The starting design is an 84-residue, largely helical minibinder for which the prediction finds no settled position on its target, a bacterial death-on-curing family toxin from a type II toxin-antitoxin system. All structures and effects on binding here are a computer model's judgments of the interface, not measurements.

Target sequence: MNGEYTFLTYDDVLELHGDMIRHFGGSPGLRDQGLLESALAQPMQSFGGQYVHENIFDMAAAYCFHIAKNHPFVDGNKRTAAYAALIFFGANGIQMSPDPEDFARVVNDVAAGAMSKEALTEYFRKHAAGS

Starting binder sequence: MWERIVARLRRAVERGEDPREVFASLSEAEKLLFLTELAFELLAEGEDAREEIREIRRLLREGGFGEGALRVFRRLRERRRRRR

In silico complex, binder last:
């Protein structure tokens, strides 16, 4: 079993969000703690001793997708979704090099319901170094 | 693009303005672009980062830009090492 992934905690994501609001602006605050907890549970979801998200790209996509879609914060949900996914990649040894303007469009599309989680997984896989 | 963002930040610093106000005024696309480059710098050894991005980080580092993200990144790496 691939038990070697290092996941973001609830407090990690609150810190990322707070840091982002402090430096990029926006209204602070968490709208719904349960929605954040639900989003952060997705990447580590398991069944029968196996992660439902079978690889690191699926897990990162789950962070990005569910934070953006669940909208747990007053402001900065898209930014936090993007940041969480990228920090997760880096901490787990995956170097990412997406085009930033294209990635912004991708995250906006996810939030608008125009991009599936599966498509986001493939986007991340395509933009990983050495892929 | 990047040149315009860097020029705006340089002018703000030269005028004694808070560069965080420049960041707050950026479009969502510009904010995500900058966050992506910051995360990219965390992943790279700094050698592959564009000169403009390194300059932007240097200008903002004194204001604590990215300190929270760096602490989270370090905690994740520390947690990963303990599991090995």
């Amino acid at each position: 079993m691939n038990g070697e992934y290092t996941f973001l905690t609830y407090d990690d994501v609150l810190e990322l969000h707070g840091d982002m609001i402090r430096h990029f602006g926006g209204s602070p605050g968490l709208r719904d703690q349960g929605l954040l907890e639900s989003a952060l549970a997705q990447p580590m979801q398991s069944f029968g001793g196996q992660y439902v998200h079978e690889n690191i790209f699926d897990m990162a996509a789950a962070y990005c997708f569910h934070i953006a879609k669940n909208h747990p914060f007053v402001d900065g949900n898209k930014r936090t979704a993007a940041y969480a996914a990228l920090i997760f990649f880096g901490a787990n040894g995956i170097q990412m090099s997406p085009d930033p303007e294209d990635f912004a469009r991708v995250v906006n599309d996810v939030a608008a319901g125009a991009m599936s989680k599966e498509a986001l997984t493939e986007y991340f896989r395509k933009h990983a170094a050495g892929s | 693009m990047w040149e315009r963002i860097v020029a705006r930040l340089r002018r703000a610093v030269e005028r004694g303005e808070d560069p965080r106000e420049v960041f707050a005024s950026l479009s969502e696309a510009e904010k995500l672009l900058f966050l992506t480059e910051l995360a990219f710098e965390l992943l790279a050894e700094g050698e592959d980062a564009r000169e403009e991005i390194r300059e932007i980080r240097r200008l903002l580092r004194e204001g604590g830009f990215g300190e929270g993200a760096l602490r989270v990144f370090r905690r994740l790496r520390e947690r990963r090492r303990r599991r090995r």

## Design 1: A29Y/E37N/L43I

Three changes in binder helix 3, A29Y/E37N/L43I, leave the prediction about level with the start. Neither version docks reliably, so no contacts can explain the result. The starting sequence remains the working design, the one on which new changes are made.

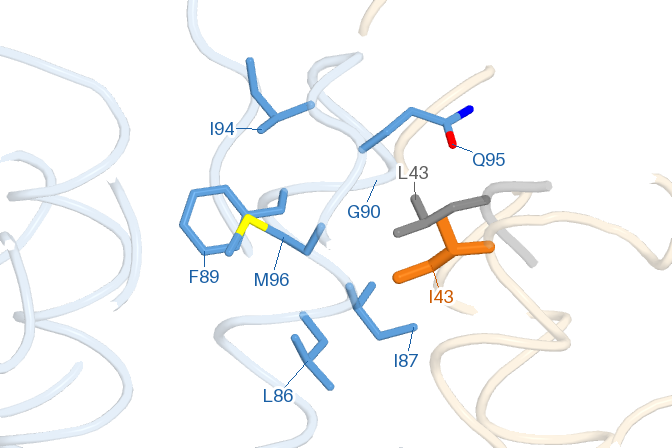
L43I is shown near target Leu86, Ile87 and Gly90, with the old side chain gray, the new one orange and target residues blue. In every panel, a dashed line is a polar contact in that particular model; only those that persist from model to model count as bonds in the text.

## Design 2: L43V/F65Y

L43V/F65Y is computed to be unfavorable. It shortens a side chain in helix 3 and adds a hydroxyl to an aromatic ring in a loop. With both binders still poorly placed, the cause is unclear, and the pair is dropped.

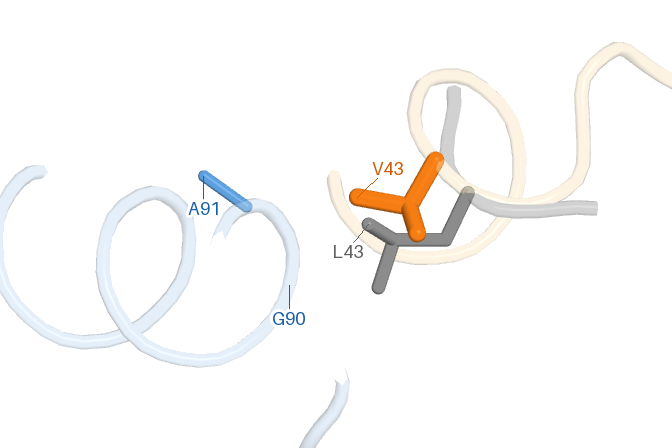
L43V appears beside target Gly90 and Ala91, with the old binder laid onto the new pose.

## Design 3: G68N

G68N, in helix 5, makes little difference to the prediction. The new amide finds no consistent partner on the target, and the working design keeps its glycine.

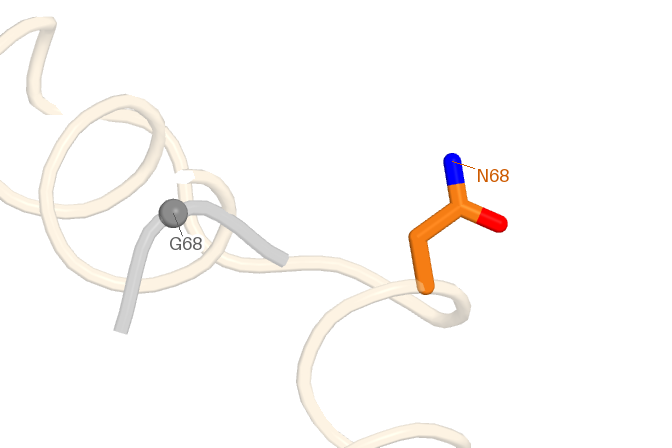
G68N is shown with the old binder laid onto the new pose and no target residue near enough to draw.

## Design 4: T36A

With T36A, the binder comes out ahead in the prediction. It now has a defined placement, with Ala36 in its helix 3 resting against target Leu86. Threonine is polar and branches close to the backbone, so alanine may both steady the helix and fit more closely against this nonpolar surface. This becomes the working design.

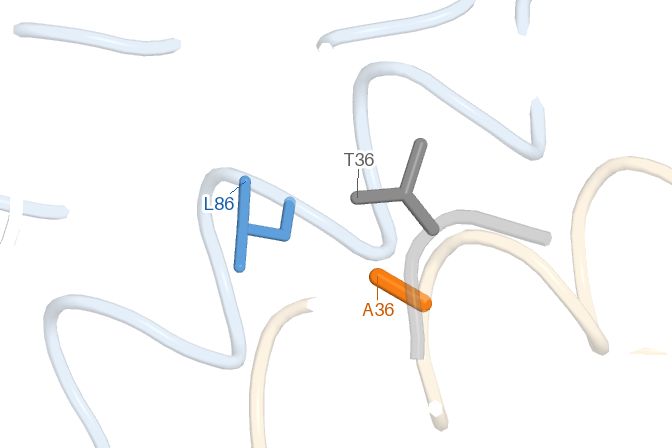
T36A is shown beside target Leu86, with the old binder laid onto the new pose.

## Design 5: G68R

G68R comes out behind in the prediction. The backbone of binder Gly68 hydrogen-bonds to target Asp19, but with arginine the docking becomes uncertain. Although a positive charge might seem suited to an acidic neighbor, so long a side chain may not fit near the start of helix 5. Glycine stays.

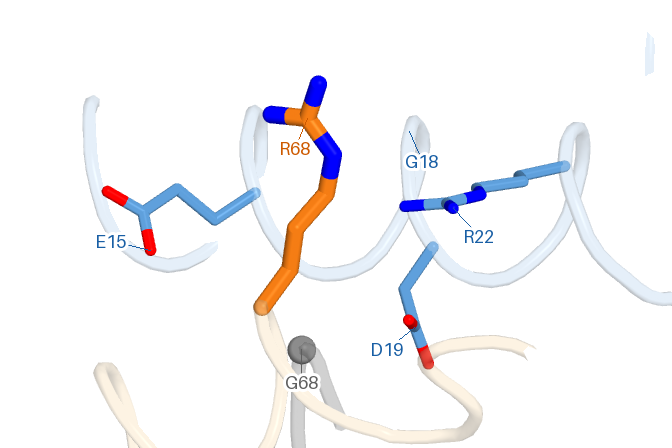
G68R is shown with target Glu15, Gly18, Asp19 and Arg22.

## Design 6: F65Q

The loop change F65Q is computed to be strongly unfavorable. Binder Phe65 lies against target His23, whereas the glutamine version has no dependable placement. A flexible polar amide is probably a poor substitute for the broad face of the ring, and phenylalanine is retained.

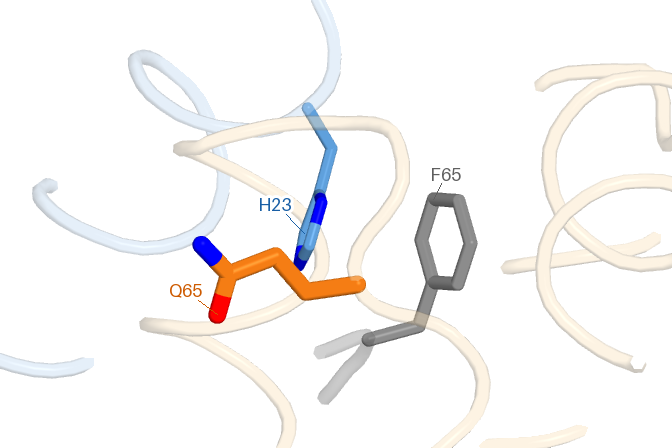
F65Q appears beside target His23, overlaid on the earlier pose.

## Design 7: L32F

L32F is computed to be roughly neutral. Binder Leu32, in helix 3, contacts target Met20 and Tyr83; phenylalanine keeps both and reaches target Phe24 and Arg79 too. Elsewhere, binder Leu43 gains target Gly90, while binder Leu33 loses target Phe103. The site seems to accept a larger hydrophobic group without rewarding it, so leucine stays.

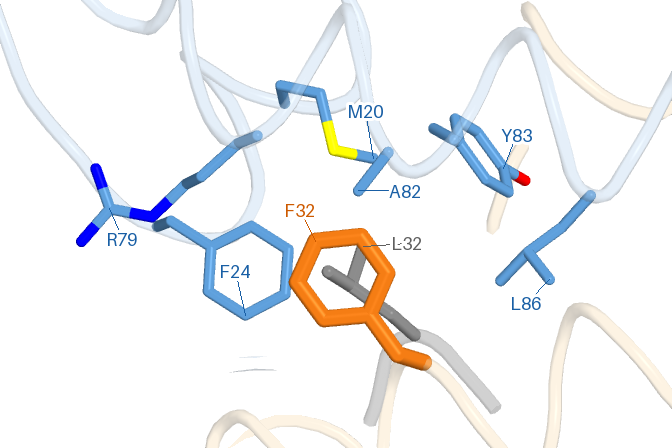
L32F is shown among target Met20, Phe24, Arg79 and Tyr83.

## Design 8: K31Y/G66L/R80L

K31Y/G66L/R80L comes out far behind in the prediction. Beforehand, binder Lys31 leans on target Phe24, the backbone of binder Gly66 hydrogen-bonds to target His23, and binder Arg80 grazes target Thr6 and Ala91. Afterward, no clear binding mode remains. Leucine may disturb a loop shape that glycine permits, but the three effects cannot be separated. None is kept.

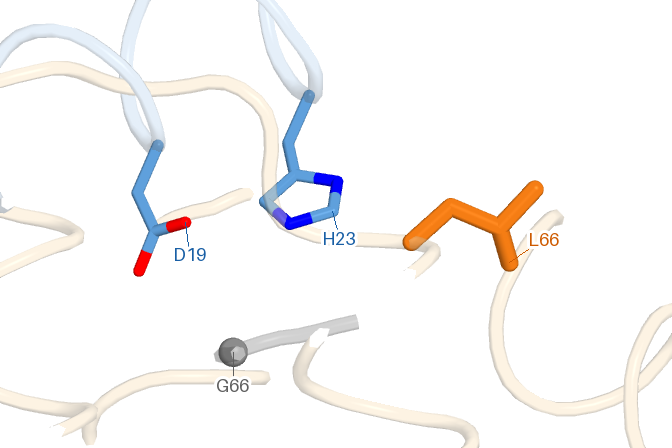
G66L appears near target Asp19 and His23, overlaid on the earlier pose.

## Design 9: A36D/A69V

The pair A36D/A69V is computed to be unfavorable. In the working design, Ala36 meets target Leu86, while Ala69 in helix 5 touches target Tyr83 and hydrogen-bonds through its backbone to target Asp19. The variant cannot be placed reliably. A charge against leucine, crowding by valine, or both could be responsible, and the alanines remain.

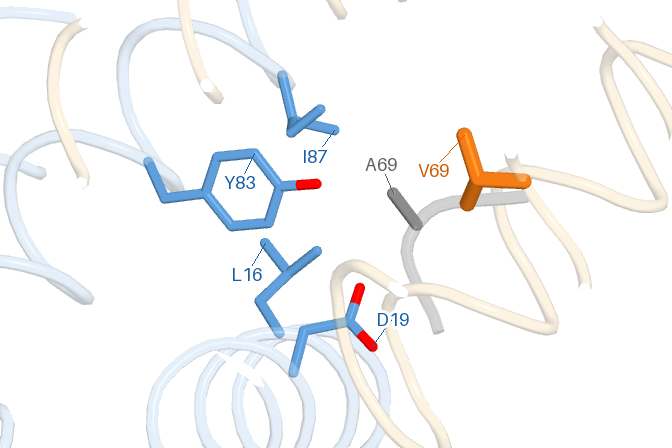
A69V is overlaid on the earlier pose among target Leu16, Asp19, Tyr83 and Ile87.

## Design 10: F40R/F73M

F40R/F73M comes out far ahead in the prediction. In binder helix 3, Arg40 covers the same target residues as the phenylalanine it replaces: Gly90, Gly93, Ile94 and Gln95. In helix 5, Met73 only brushes target Ile87, where phenylalanine made fuller contact.

These contacts do not explain so large a gain. Arginine may better suit a loop edge with exposed backbone and a glutamine, and flexible methionine may ease crowding, but neither change is tested alone. Both enter the working design.

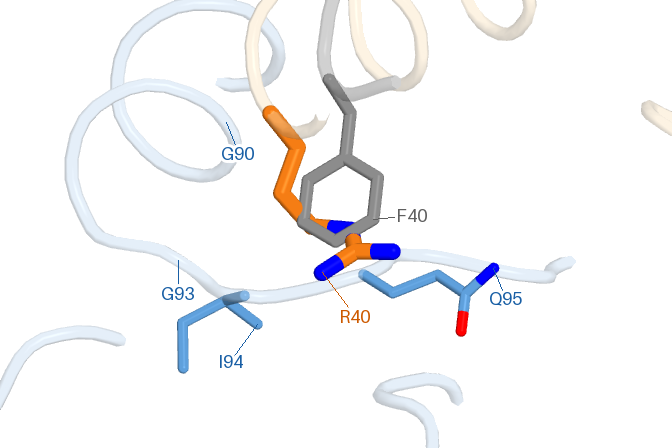
F40R is shown against target Gly90, Gly93, Ile94 and Gln95.

## Design 11: L32E

L32E is computed to be highly unfavorable. Leucine's packing with target Met20 and Tyr83 gives way to glancing contacts. Binder Glu28 also loses its packing against target Arg79, as does binder Arg40 against target Gly93. The likely cost is stripping water from a carboxylate in a largely hydrophobic site. The change is discarded.

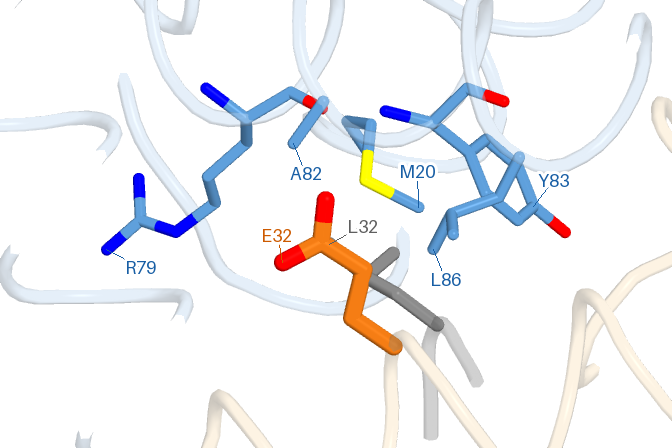
L32E is shown among target Met20, Arg79, Tyr83 and Leu86.

## Design 12: K31S

With K31S in helix 3, the prediction is essentially unchanged. Lysine lies along target Phe24, which the shorter serine scarcely reaches, suggesting that this contact contributes little. The working design keeps lysine.

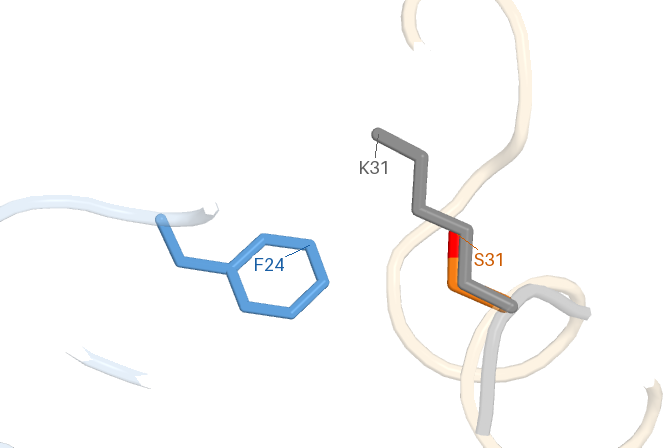
K31S is shown beside target Phe24.

## Design 13: G64N/E67Q

G64N/E67Q puts the binder far behind in the prediction. Its loop residue Gly64 and helix 5 residue Glu67 only skim target His23 and Asp19, respectively, yet replacing them leaves the docking unresolved. Such light contacts do not account for the loss; the shape of the turn into the helix may matter more. Neither change is carried forward.

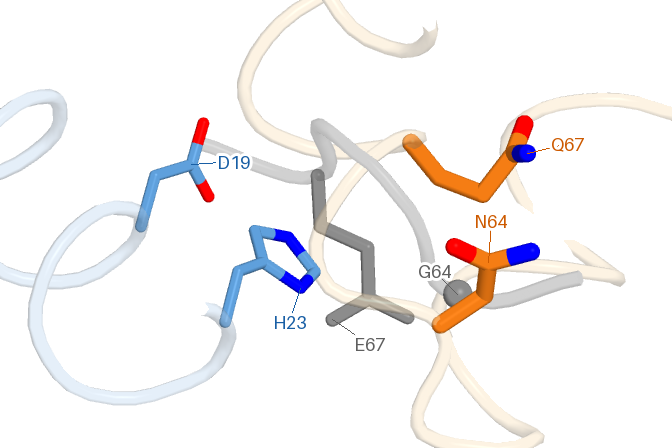
G64N and E67Q appear near target Asp19 and His23, overlaid on the earlier pose.

## Design 14: L33A/A39L/G66M

L33A/A39L/G66M is computed to be unfavorable by a wide margin, and the binder shifts on the target. Binder Leu33 contacts target Leu86, Pro98 and Pro100, whereas alanine meets target Pro100 and Glu101. The larger replacements gain contacts: binder Leu39 with target Tyr83, Leu86 and Ile87, and binder Met66 with target Met20 and Tyr83.

Meanwhile, binder Glu28 loses its packing with target Phe24 and Arg79. The redistributed bulk may push helix 3 into a poorer position that the new contacts cannot make up for. The set is dropped.

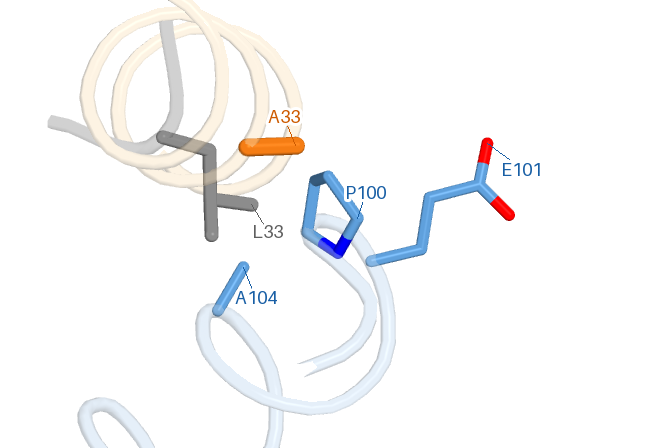
L33A appears near target Pro100, Glu101 and Ala104, with the old binder laid onto the new pose.

## Design 15: K31Q/G68T/L76A

K31Q/G68T/L76A is computed to be strongly favorable. Binder Gln31 preserves the contact with target Phe24. Where glycine offered only a backbone hydrogen bond to target Asp19, binder Thr68 both hydrogen-bonds to that aspartate and packs against it and target Glu15. Farther along helix 5, Ala76 trades leucine's packing with target Leu8 for light contacts around it.

The backbone hydrogen bond to target His23 moves from binder Gly66 to Gly64, and binder Leu32 gains target Phe24. Compact, polar threonine plausibly fits where arginine did not, although credit belongs to the set as a whole. All three changes join the working design.

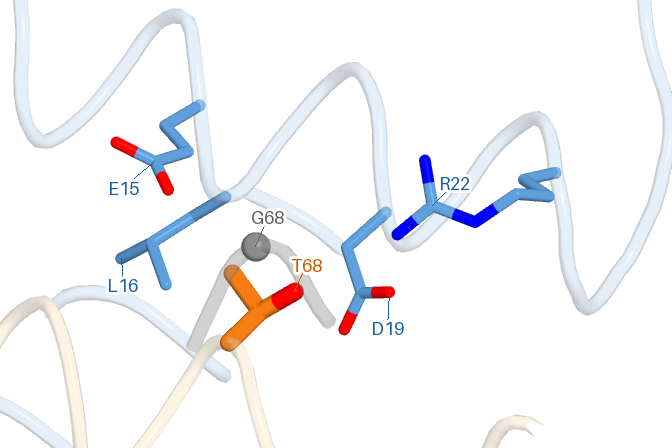
G68T is shown with target Glu15, Leu16, Asp19 and Arg22.

## Design 16: L32D/L33A

L32D/L33A comes out far behind in the prediction. Binder Leu32 sits among target Met20, Phe24 and Tyr83, and binder Leu33 among target Leu86, Pro98, Pro100 and Phe103. With one replaced by a charge and the other cut to a methyl group, the binder has no settled position, probably because two adjacent hydrophobic anchors are gone. Both leucines stay.

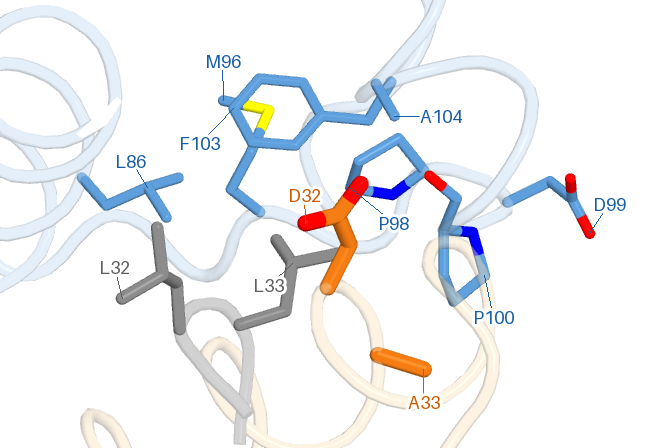
L32D and L33A are overlaid on the earlier pose near target Leu86, Pro98, Pro100 and Phe103.

## The resulting interface

Design 15 is the best overall, carrying K31Q/T36A/F40R/G68T/F73M/L76A. It comes out far ahead of the start in the prediction, with a confidently modelled interface.

Final binder sequence: MWERIVARLRRAVERGEDPREVFASLSEAEQLLFLAELARELLAEGEDAREEIREIRRLLREGGFGETALRVMRRARERRRRRR

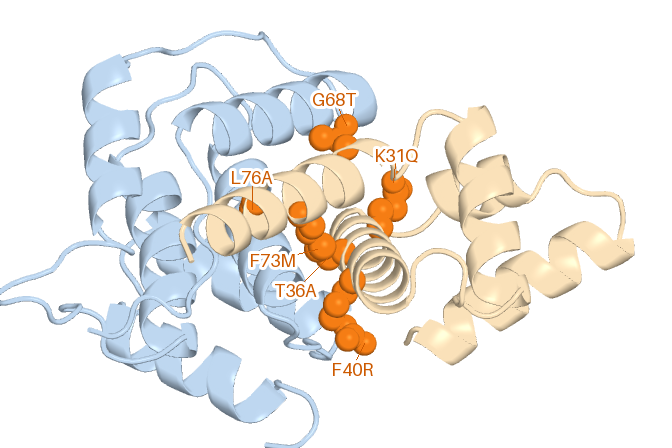
The final complex shows the target in pale blue and the binder in pale orange, with side chains that differ from the start as orange spheres.

The predictions favor a binder that engages this target with two helices and a loop. On helix 3, they favor leucine or phenylalanine at position 32 against target Met20 and Tyr83, and a small alanine at 36 against target Leu86. Leucine at 33 and arginine at 40 are also supported, though only by combined changes. In the loop, they favor phenylalanine at 65 against target His23 and, less certainly, glycines at 64 and 66.

On helix 5, the favored combination has threonine at 68 facing target Asp19, nonpolar valine and methionine at 72 and 73 against target Ile87, and alanine at 76. Binder Arg71, Arg75 and Arg79 form modelled salt bridges with the acidic patch of target Asp12 and Glu15, though their contribution is untested. The predictions argue against an acidic side chain at binder position 32 and possibly 36, glutamine at 65, arginine at 68, and bulk that adds contacts while displacing the binder.